The site on this Streptomyces acyl carrier protein poses a mixed chemical problem. Hydrophobic side chains lie among acidic and basic ones on its helices, while an adjoining loop and the C-terminal tail expose polar backbone. A binder, here a nanobody, has to cover the greasy parts without leaving buried polar groups unpaired.

Target sequence: MSEAYDVVAEILTGKFQVPAEQVTPEATLGALELDSLALVEFDLTLQERIGVRFGSDAVTAGTTLAEAADGINTKLAAVDAATSAP

Starting nanobody: QVQLQESGGGLVQAGGSLRLSCAASGTDLRFNPVGWYRQAPGKQREWVAGITRSGGTNYADFVKGRFTISRDNAKNTVFLQMNSLKPEDTAVYYCNRIGVDEDVTGGPWGKGTQVTVSS

Predicted starting complex, target first:
Amino acid sequence: MSEAYDVVAEILTGKFQVPAEQVTPEATLGALELDSLALVEFDLTLQERIGVRFGSDAVTAGTTLAEAADGINTKLAAVDAATSAP
Amino acid sequence: QVQLQESGGGLVQAGGSLRLSCAASGTDLRFNPVGWYRQAPGKQREWVAGITRSGGTNYADFVKGRFTISRDNAKNTVFLQMNSLKPEDTAVYYCNRIGVDEDVTGGPWGKGTQVTVSS
């Protein structure tokens, strides 16, 4: 599993107190019962923790945890490309 | 909450060396490029050096060859080795995550660490 997935899992089990056995790559945010306010809070927590937010991309109840982690990795890959040029 | 703690500054004679540290909590620096910045009295904060997520380094022209940025992800810490210091290097030094757009942002600023280079 990616490092981004591990952070997603830590936030969910810690701050949102999702039982660890429910946190799987195939689970959706809706199945974990995160409503729209919780999704905003999740996004802000990501920004604090790793500097990434989904602000301009929608994170919905149908988003799986694997998809969320992939989105984070895509944004982080773009950061390295943007900052590696002088 | 996100906290960046800069340390390692002090008073040093010209030609001397200092090693600055930037320890983070509430954020995981291994995911982001990190920069060192400095601000002298009456001047704007300016970028000094950066290290990418993958370890690539870049330096401002005024410090190239004298300073080295590095990172220890296990300690969640970024360093700035400062050699051949000049009085012009006198400033408060800060570290921060480097923001690139609305979705990938820098963090809050710490208090910084004072570097004073006497002639």
């Amino acid at each position: 599993m990616s490092e981004a997935y591990d952070v997603v899992a830590e936030i969910l089990t810690g701050k949102f107190q999702v039982p660890a056995e429910q946190v799987t790559p195939e689970a959706t945010l809706g199945a974990l019962e995160l409503d729209s306010l919780a999704l905003v809070e999740f996004d802000l927590t990501l920004q604090e923790r790793i500097g990434v937010r989904f602000g301009s991309d929608a994170v919905t109840a149908g988003t799986t945890l694997a998809e969320a982690a992939d989105g984070i990795n895509t944004k982080l890959a773009a950061v390295d490309a943007a900052t590696s040029a002088p | 909450q996100v906290q960046l703690q800069e340390s390692g500054g002090g008073l040093v004679q010209a030609g001397g060396s200092l090693r600055l540290s930037c320890a983070a909590s509430g954020t995981d620096l291994r995911f982001n490029p990190v920069g060192w910045y400095r601000q002298a009295p009456g001047k704007q904060r300016e970028w000094v050096a950066g290290i990418t997520r993958s370890g690539g380094t870049n330096y401002a022209d005024f410090v190239k060859g004298r300073f080295t940025i590095s990172r220890d992800n296990a300690k969640n810490t970024v360093f700035l080795q400062m050699n051949s210091l000049k009085p012009e290097d006198t400033a408060v030094y800060y570290c921060n995550r480097i923001g690139v757009d609305e979705d990938v942002t820098g963090g809050p600023w710490g208090k910084g660490t004072q570097v004073t280079v006497s002639s």

All structures and binding changes here are computed predictions, with nothing measured in the lab. Numbering is sequential along each chain and follows no antibody scheme. Each candidate carries replacements in the parent sequence, the best binder so far, and is compared with it.

## Candidate 1: positions 97 and 100

The replacements, both in CDR3, are R to K at position 97 and V to T at position 100. R97 hydrogen-bonds to the backbone of target Q47 and E48, and V100 rests against target V79. Following these changes, the complex shows impaired predicted binding, and the parent stays. No reliable pose emerges, though lysine's shorter reach or threonine's polarity could be responsible.

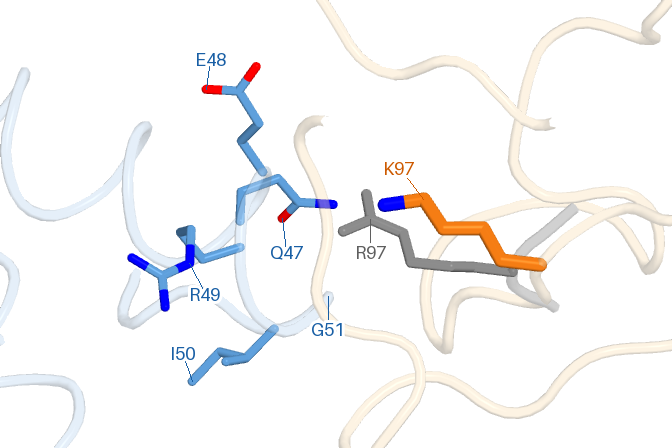
R to K at position 97, with the old side chain gray, the new one orange and target Q47 through G51 blue. Dashes in these pictures mark polar contacts in a single prediction; a bond that most other predictions lack is treated as absent in the text.

## Candidate 2: positions 33 and 103

P to R at position 33 accompanies D to W at position 103. P33, in CDR1, touches target V79 and T83. D103, in CDR3, bonds to target R53, S56 and K75 but lies near the like-charged D57. With both introduced, predicted affinity holds about steady, so neither is kept. R33 reaches the backbone of target S84, and W103 lies along target R53 through G55 and K75. These gains may merely offset aspartate's lost polar bonds.

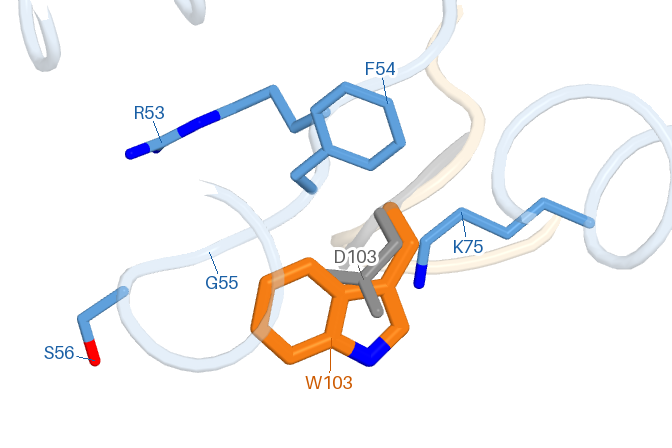
D to W at position 103, with target R53 through S56 and K75.

## Candidate 3: positions 33 and 52

Consider P to R at position 33 with T to R at position 52, in CDR2. The proline contacts target V79 and T83, and the threonine target S84. Relative to the parent sequence, predicted affinity is raised, and both replacements carry forward. R33 hydrogen-bonds to the target backbone at V79, A82, A85 and P86, and R52 does so at D80. Arginine's long, donor-rich side chain plausibly suits the free carbonyls where the helix gives way to the tail.

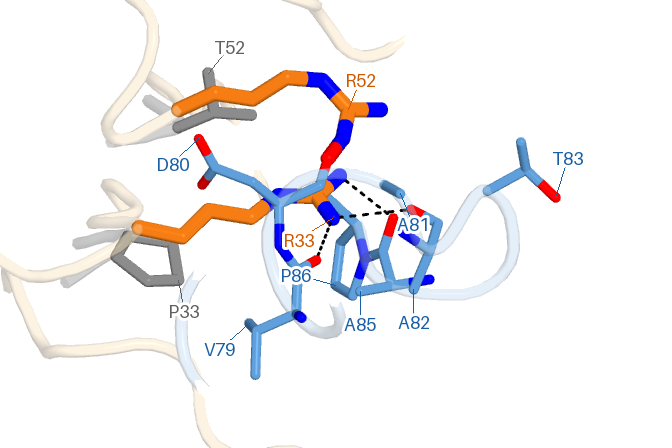
P to R at position 33 and T to R at position 52, with target V79 through T83, A85 and P86.

## Candidate 4: positions 27, 54 and 103

This candidate combines T to S at position 27, S to M at position 54 and D to L at position 103. T27 bonds to the backbone of target E48 and R49, S54 bonds to target D80, and D103 pairs with target K75. Together they are a neutral change for predicted binding and are dropped. S27 touches target R49 and L103 leans on target R53, perhaps compensating for the lost polar bonds.

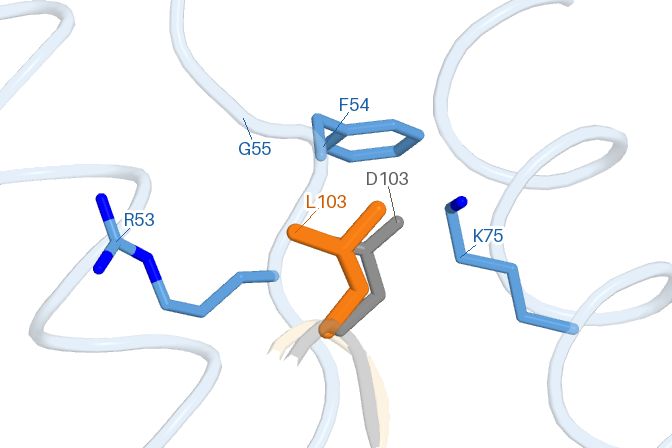
D to L at position 103, with target R53 through G55 and K75.

## Candidate 5: positions 26 and 30

CDR1 receives G to D at position 26, which grazes target E48 and R49, and R to G at position 30, which forms a salt bridge with target E3. Following these replacements, modelled binding is essentially unchanged, and the parent stands. D26 remains peripheral and G30 makes no lasting contact, suggesting that the salt bridge is dispensable.

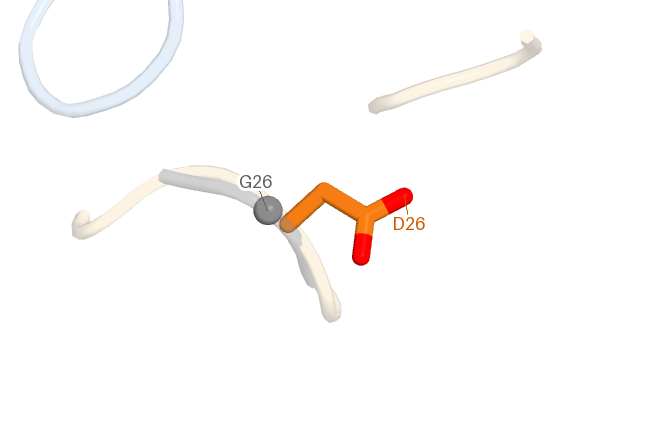
G to D at position 26, with no target residue near enough to draw.

## Candidate 6: positions 52 and 54

R to E at position 52 and S to F at position 54 alter residues that hydrogen-bond to target D80. With these introduced, predicted affinity falls sharply, and both are discarded. The binder cannot be placed with confidence. Glutamate may repel target D80, and phenylalanine cannot supply serine's hydroxyl.

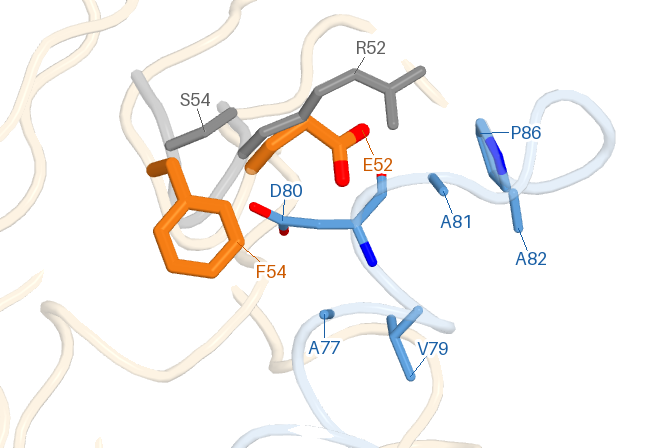
R to E at position 52 and S to F at position 54, laid onto the parent's pose near target V79 through A82 and P86.

## Candidate 7: positions 30 and 103

Take R to I at position 30 with D to W at position 103, where the old residues form salt bridges with target E3 and K75, respectively. Predicted affinity is raised, and this becomes the parent sequence. I30 touches target E3, while W103 covers target K75 and V79 and keeps the backbone bond to target R53. Added nonpolar contact may help, but tryptophan also appeared in the neutral candidate 2 and cannot take sole credit.

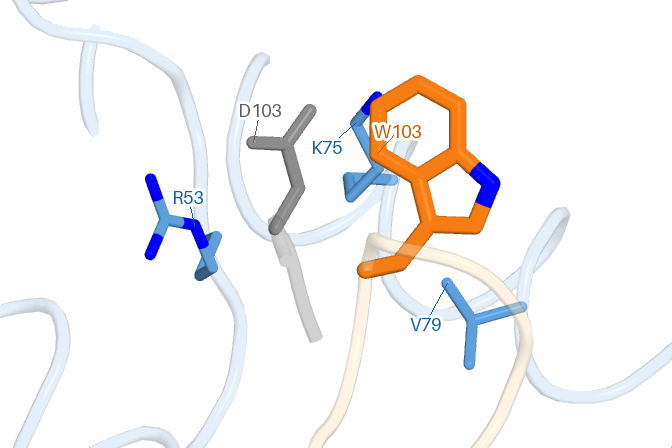
D to W at position 103, with the old binder laid onto the new pose beside target R53, K75 and V79.

## Candidate 8: positions 26 and 31

G to K at position 26 comes with F to P at position 31. G26 is marginal to the interface, while F31 nestles among target E3, A4, V7, I50 and L76. In this binder, the pair is a large setback for predicted binding and is not kept. No dependable pose results. Proline probably leaves the hydrophobic patch uncovered and may distort CDR1.

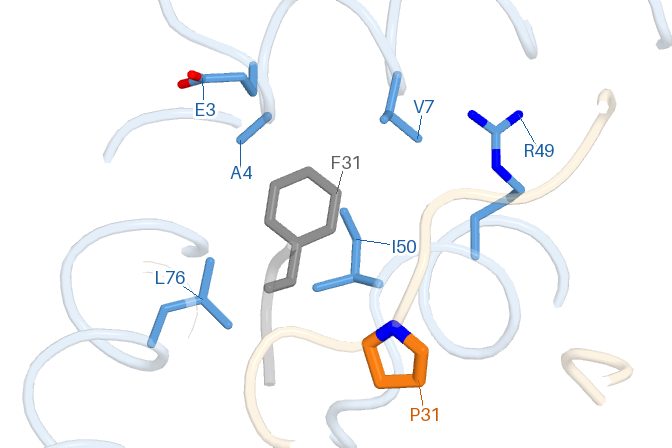
F to P at position 31, laid onto the parent's pose near target E3, A4, V7, I50 and L76.

## Candidate 9: positions 30, 54 and 99

The replacements are I to R at position 30, S to Q at position 54 and G to K at position 99. I30 touches target E3, S54 bonds to target D80, and G99, in CDR3, skims target A85. Following these changes, the complex shows improved predicted binding, and all three carry forward. The new residues hardly meet the target, so their contacts do not explain the gain. It may be indirect: binder R53 gains a salt bridge to target D80 as binder R52 lets go of it.

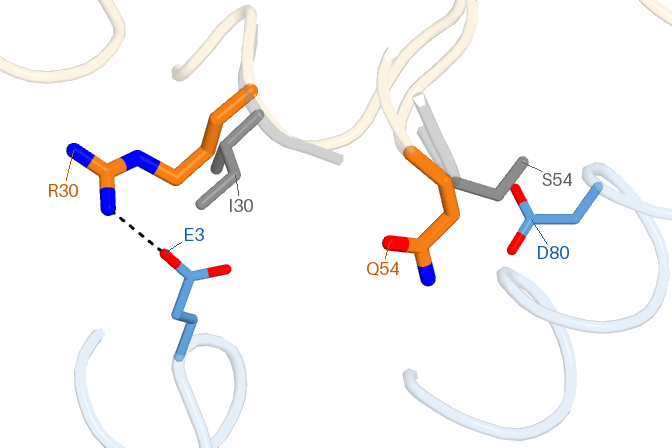
I to R at position 30 and S to Q at position 54, with target E3 and D80.

## Candidate 10: positions 32 and 53

N to I at position 32 joins R to A at position 53. N32 bonds to the backbone of target I50, and binder R53 lies against target L76 while pairing with D80. With both introduced, expected affinity drops steeply, and the parent stays. The pose is uncertain, but neither new side chain can make the old polar bonds, a likely cost.

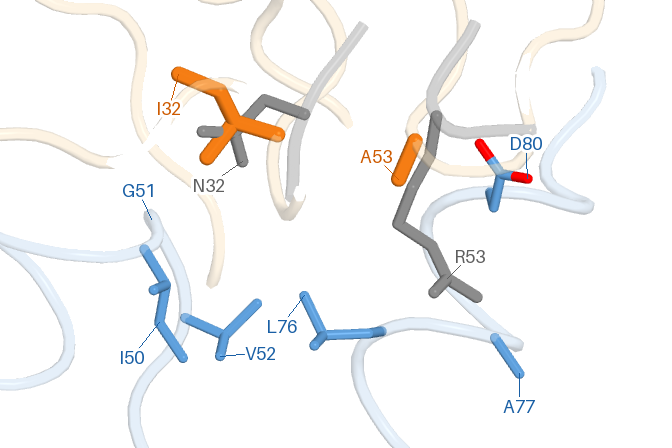
N to I at position 32 and R to A at position 53, with target I50, L76 and D80.

## Candidate 11: positions 100 and 101

Consider V to R at position 100 and D to Y at position 101. V100 contacts target V79, and D101 hydrogen-bonds to target S84. Predicted affinity is greatly lowered, so neither is retained. R100 finds no stable partner, Y101 meets target V79 and A82, and binder R33 loses its bonds to target A85 and P86. The bulkier pair may dislodge the tail.

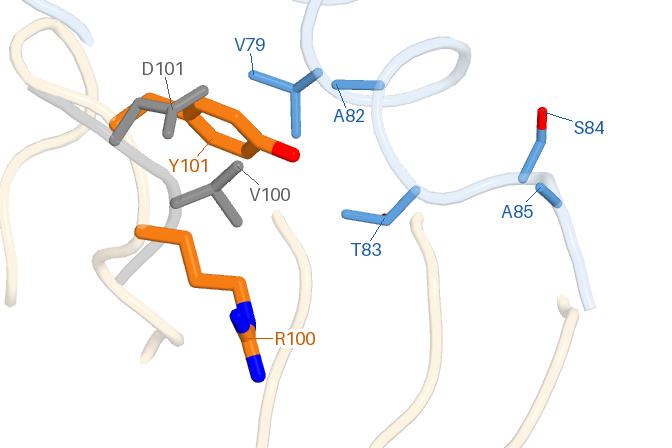
V to R at position 100 and D to Y at position 101, with target V79 and A82 through A85.

## Candidate 12: positions 33, 53 and 100

This candidate has R to M at position 33, R to P at position 53 and V to L at position 100. The old residues engage the target's tail backbone, its L76 and D80, and its V79, respectively. The set is a major setback for modelled binding and is dropped. No trustworthy pose is available, though removing both arginines' hydrogen-bond donors is a plausible cause.

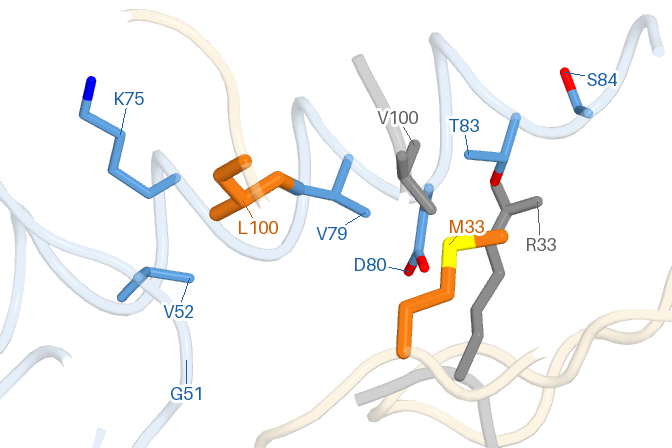
R to M at position 33 and V to L at position 100, with target V79, D80, T83 and S84.

## Candidate 13: positions 28 and 32

CDR1 takes D to L at position 28 and N to Y at position 32. D28 holds target R49 through a backbone bond and a salt bridge, and N32 bonds to the backbone of target I50. Following these replacements, predicted binding is badly impaired, and the parent remains. The binder's placement is unresolved; larger, less polar residues may fit poorly against this backbone.

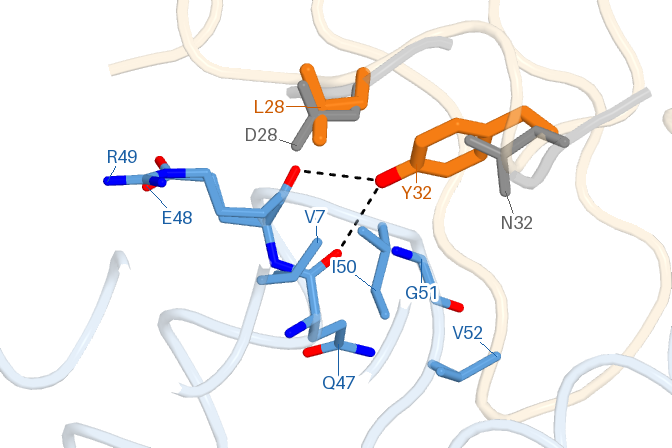
D to L at position 28 and N to Y at position 32, with target V7 and Q47 through V52.

## Candidate 14: positions 53 and 103

R to I at position 53 is paired with W to D at position 103. The arginine contacts target L76 and D80, and the tryptophan target K75 and V79. With these introduced, predicted affinity falls, and neither is kept. I53 touches target L76, V79 and D80, while D103 restores the salt bridge to target K75. That apparently fails to replace the arginine's charge pairing, the tryptophan's surface, or both.

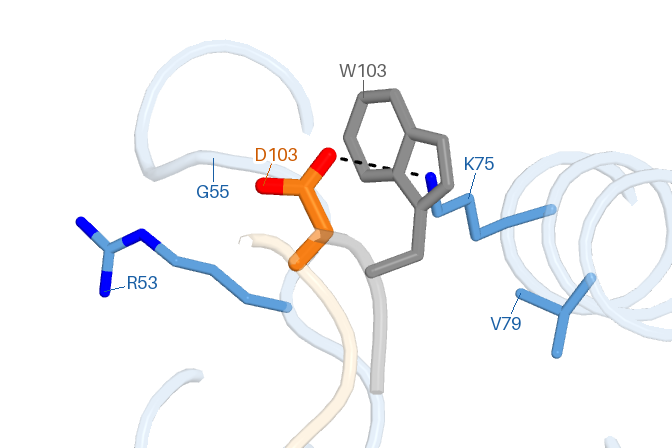
W to D at position 103, with target R53, G55, K75 and V79.

## Candidate 15: positions 27, 31 and 98

Take T to S at position 27, F to V at position 31 and I to F at position 98. T27 bonds to the backbone of target E48 and R49, F31 covers the patch around target I50, and I98 brushes the tail. Predicted affinity is much lowered, and the parent stands. No pose is convincing. Valine may be too small for the patch, although the other replacements could contribute.

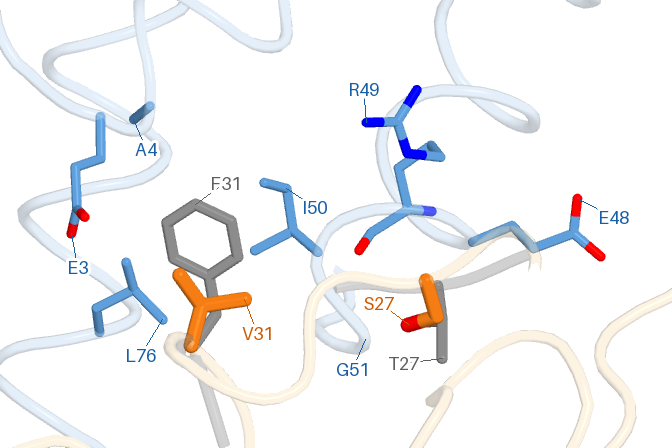
F to V at position 31 and T to S at position 27, laid onto the parent's pose near target E3, A4, E48 through G51 and L76.

## Candidate 16: positions 26 and 104

G to S at position 26 accompanies V to I at position 104. G26 scarcely reaches target E48 and R49, and V104 sits against target V79. Introduced together, they are a large setback for predicted binding and are discarded. S26 now touches target E48, I104 adds target V52, and binder T27 loses its bond to target R49. These modest shifts do not explain so large a loss.

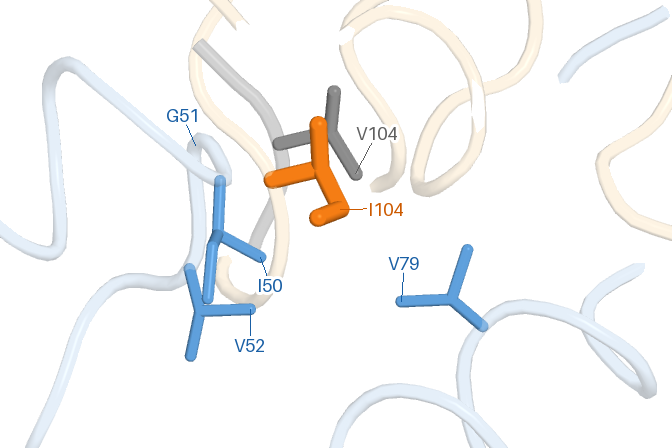
V to I at position 104, with target I50 through V52 and V79.

## The resulting design

Candidate 9 is the overall best, with far better predicted binding than the start and a confidently modelled interface. It differs from the start by R33, R52, Q54, K99 and W103.

Final sequence: QVQLQESGGGLVQAGGSLRLSCAASGTDLRFNRVGWYRQAPGKQREWVAGIRRQGGTNYADFVKGRFTISRDNAKNTVFLQMNSLKPEDTAVYYCNRIKVDEWVTGGPWGKGTQVTVSS

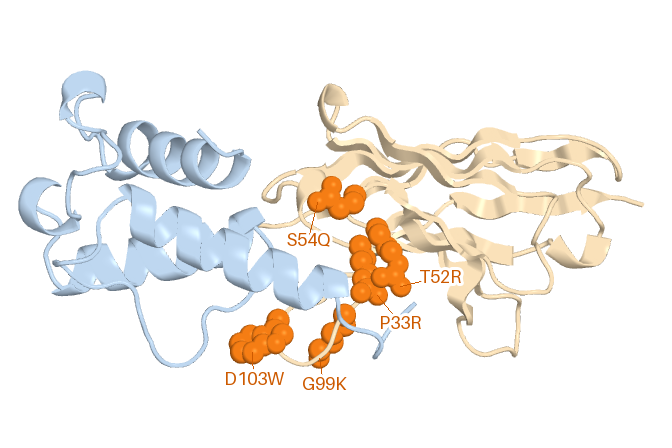
The final complex, with the target pale blue, the binder pale orange and side chains that differ from the start as orange spheres.

The predictions favor a binder that combines hydrophobic cover with bonds to exposed backbone, although replacements always came in groups, so individual roles are inferred. For cover, they favor an aromatic residue at position 31 against target V7, I50 and L76, valines at 100 and 104 against target V79, and tryptophan at 103 over target K75. For polar contacts, they favor D28 and N32 along target R49 and I50, arginines at 33 and 52 for the tail's backbone, and arginine at 53 for target D80.

Binder position 30 appears tolerant. The changes to avoid, on these predictions, are an acidic residue facing target D80, a smaller residue at 31, bulkier ones at 32, 100 or 104, and removal of the arginines at 33, 52 or 53.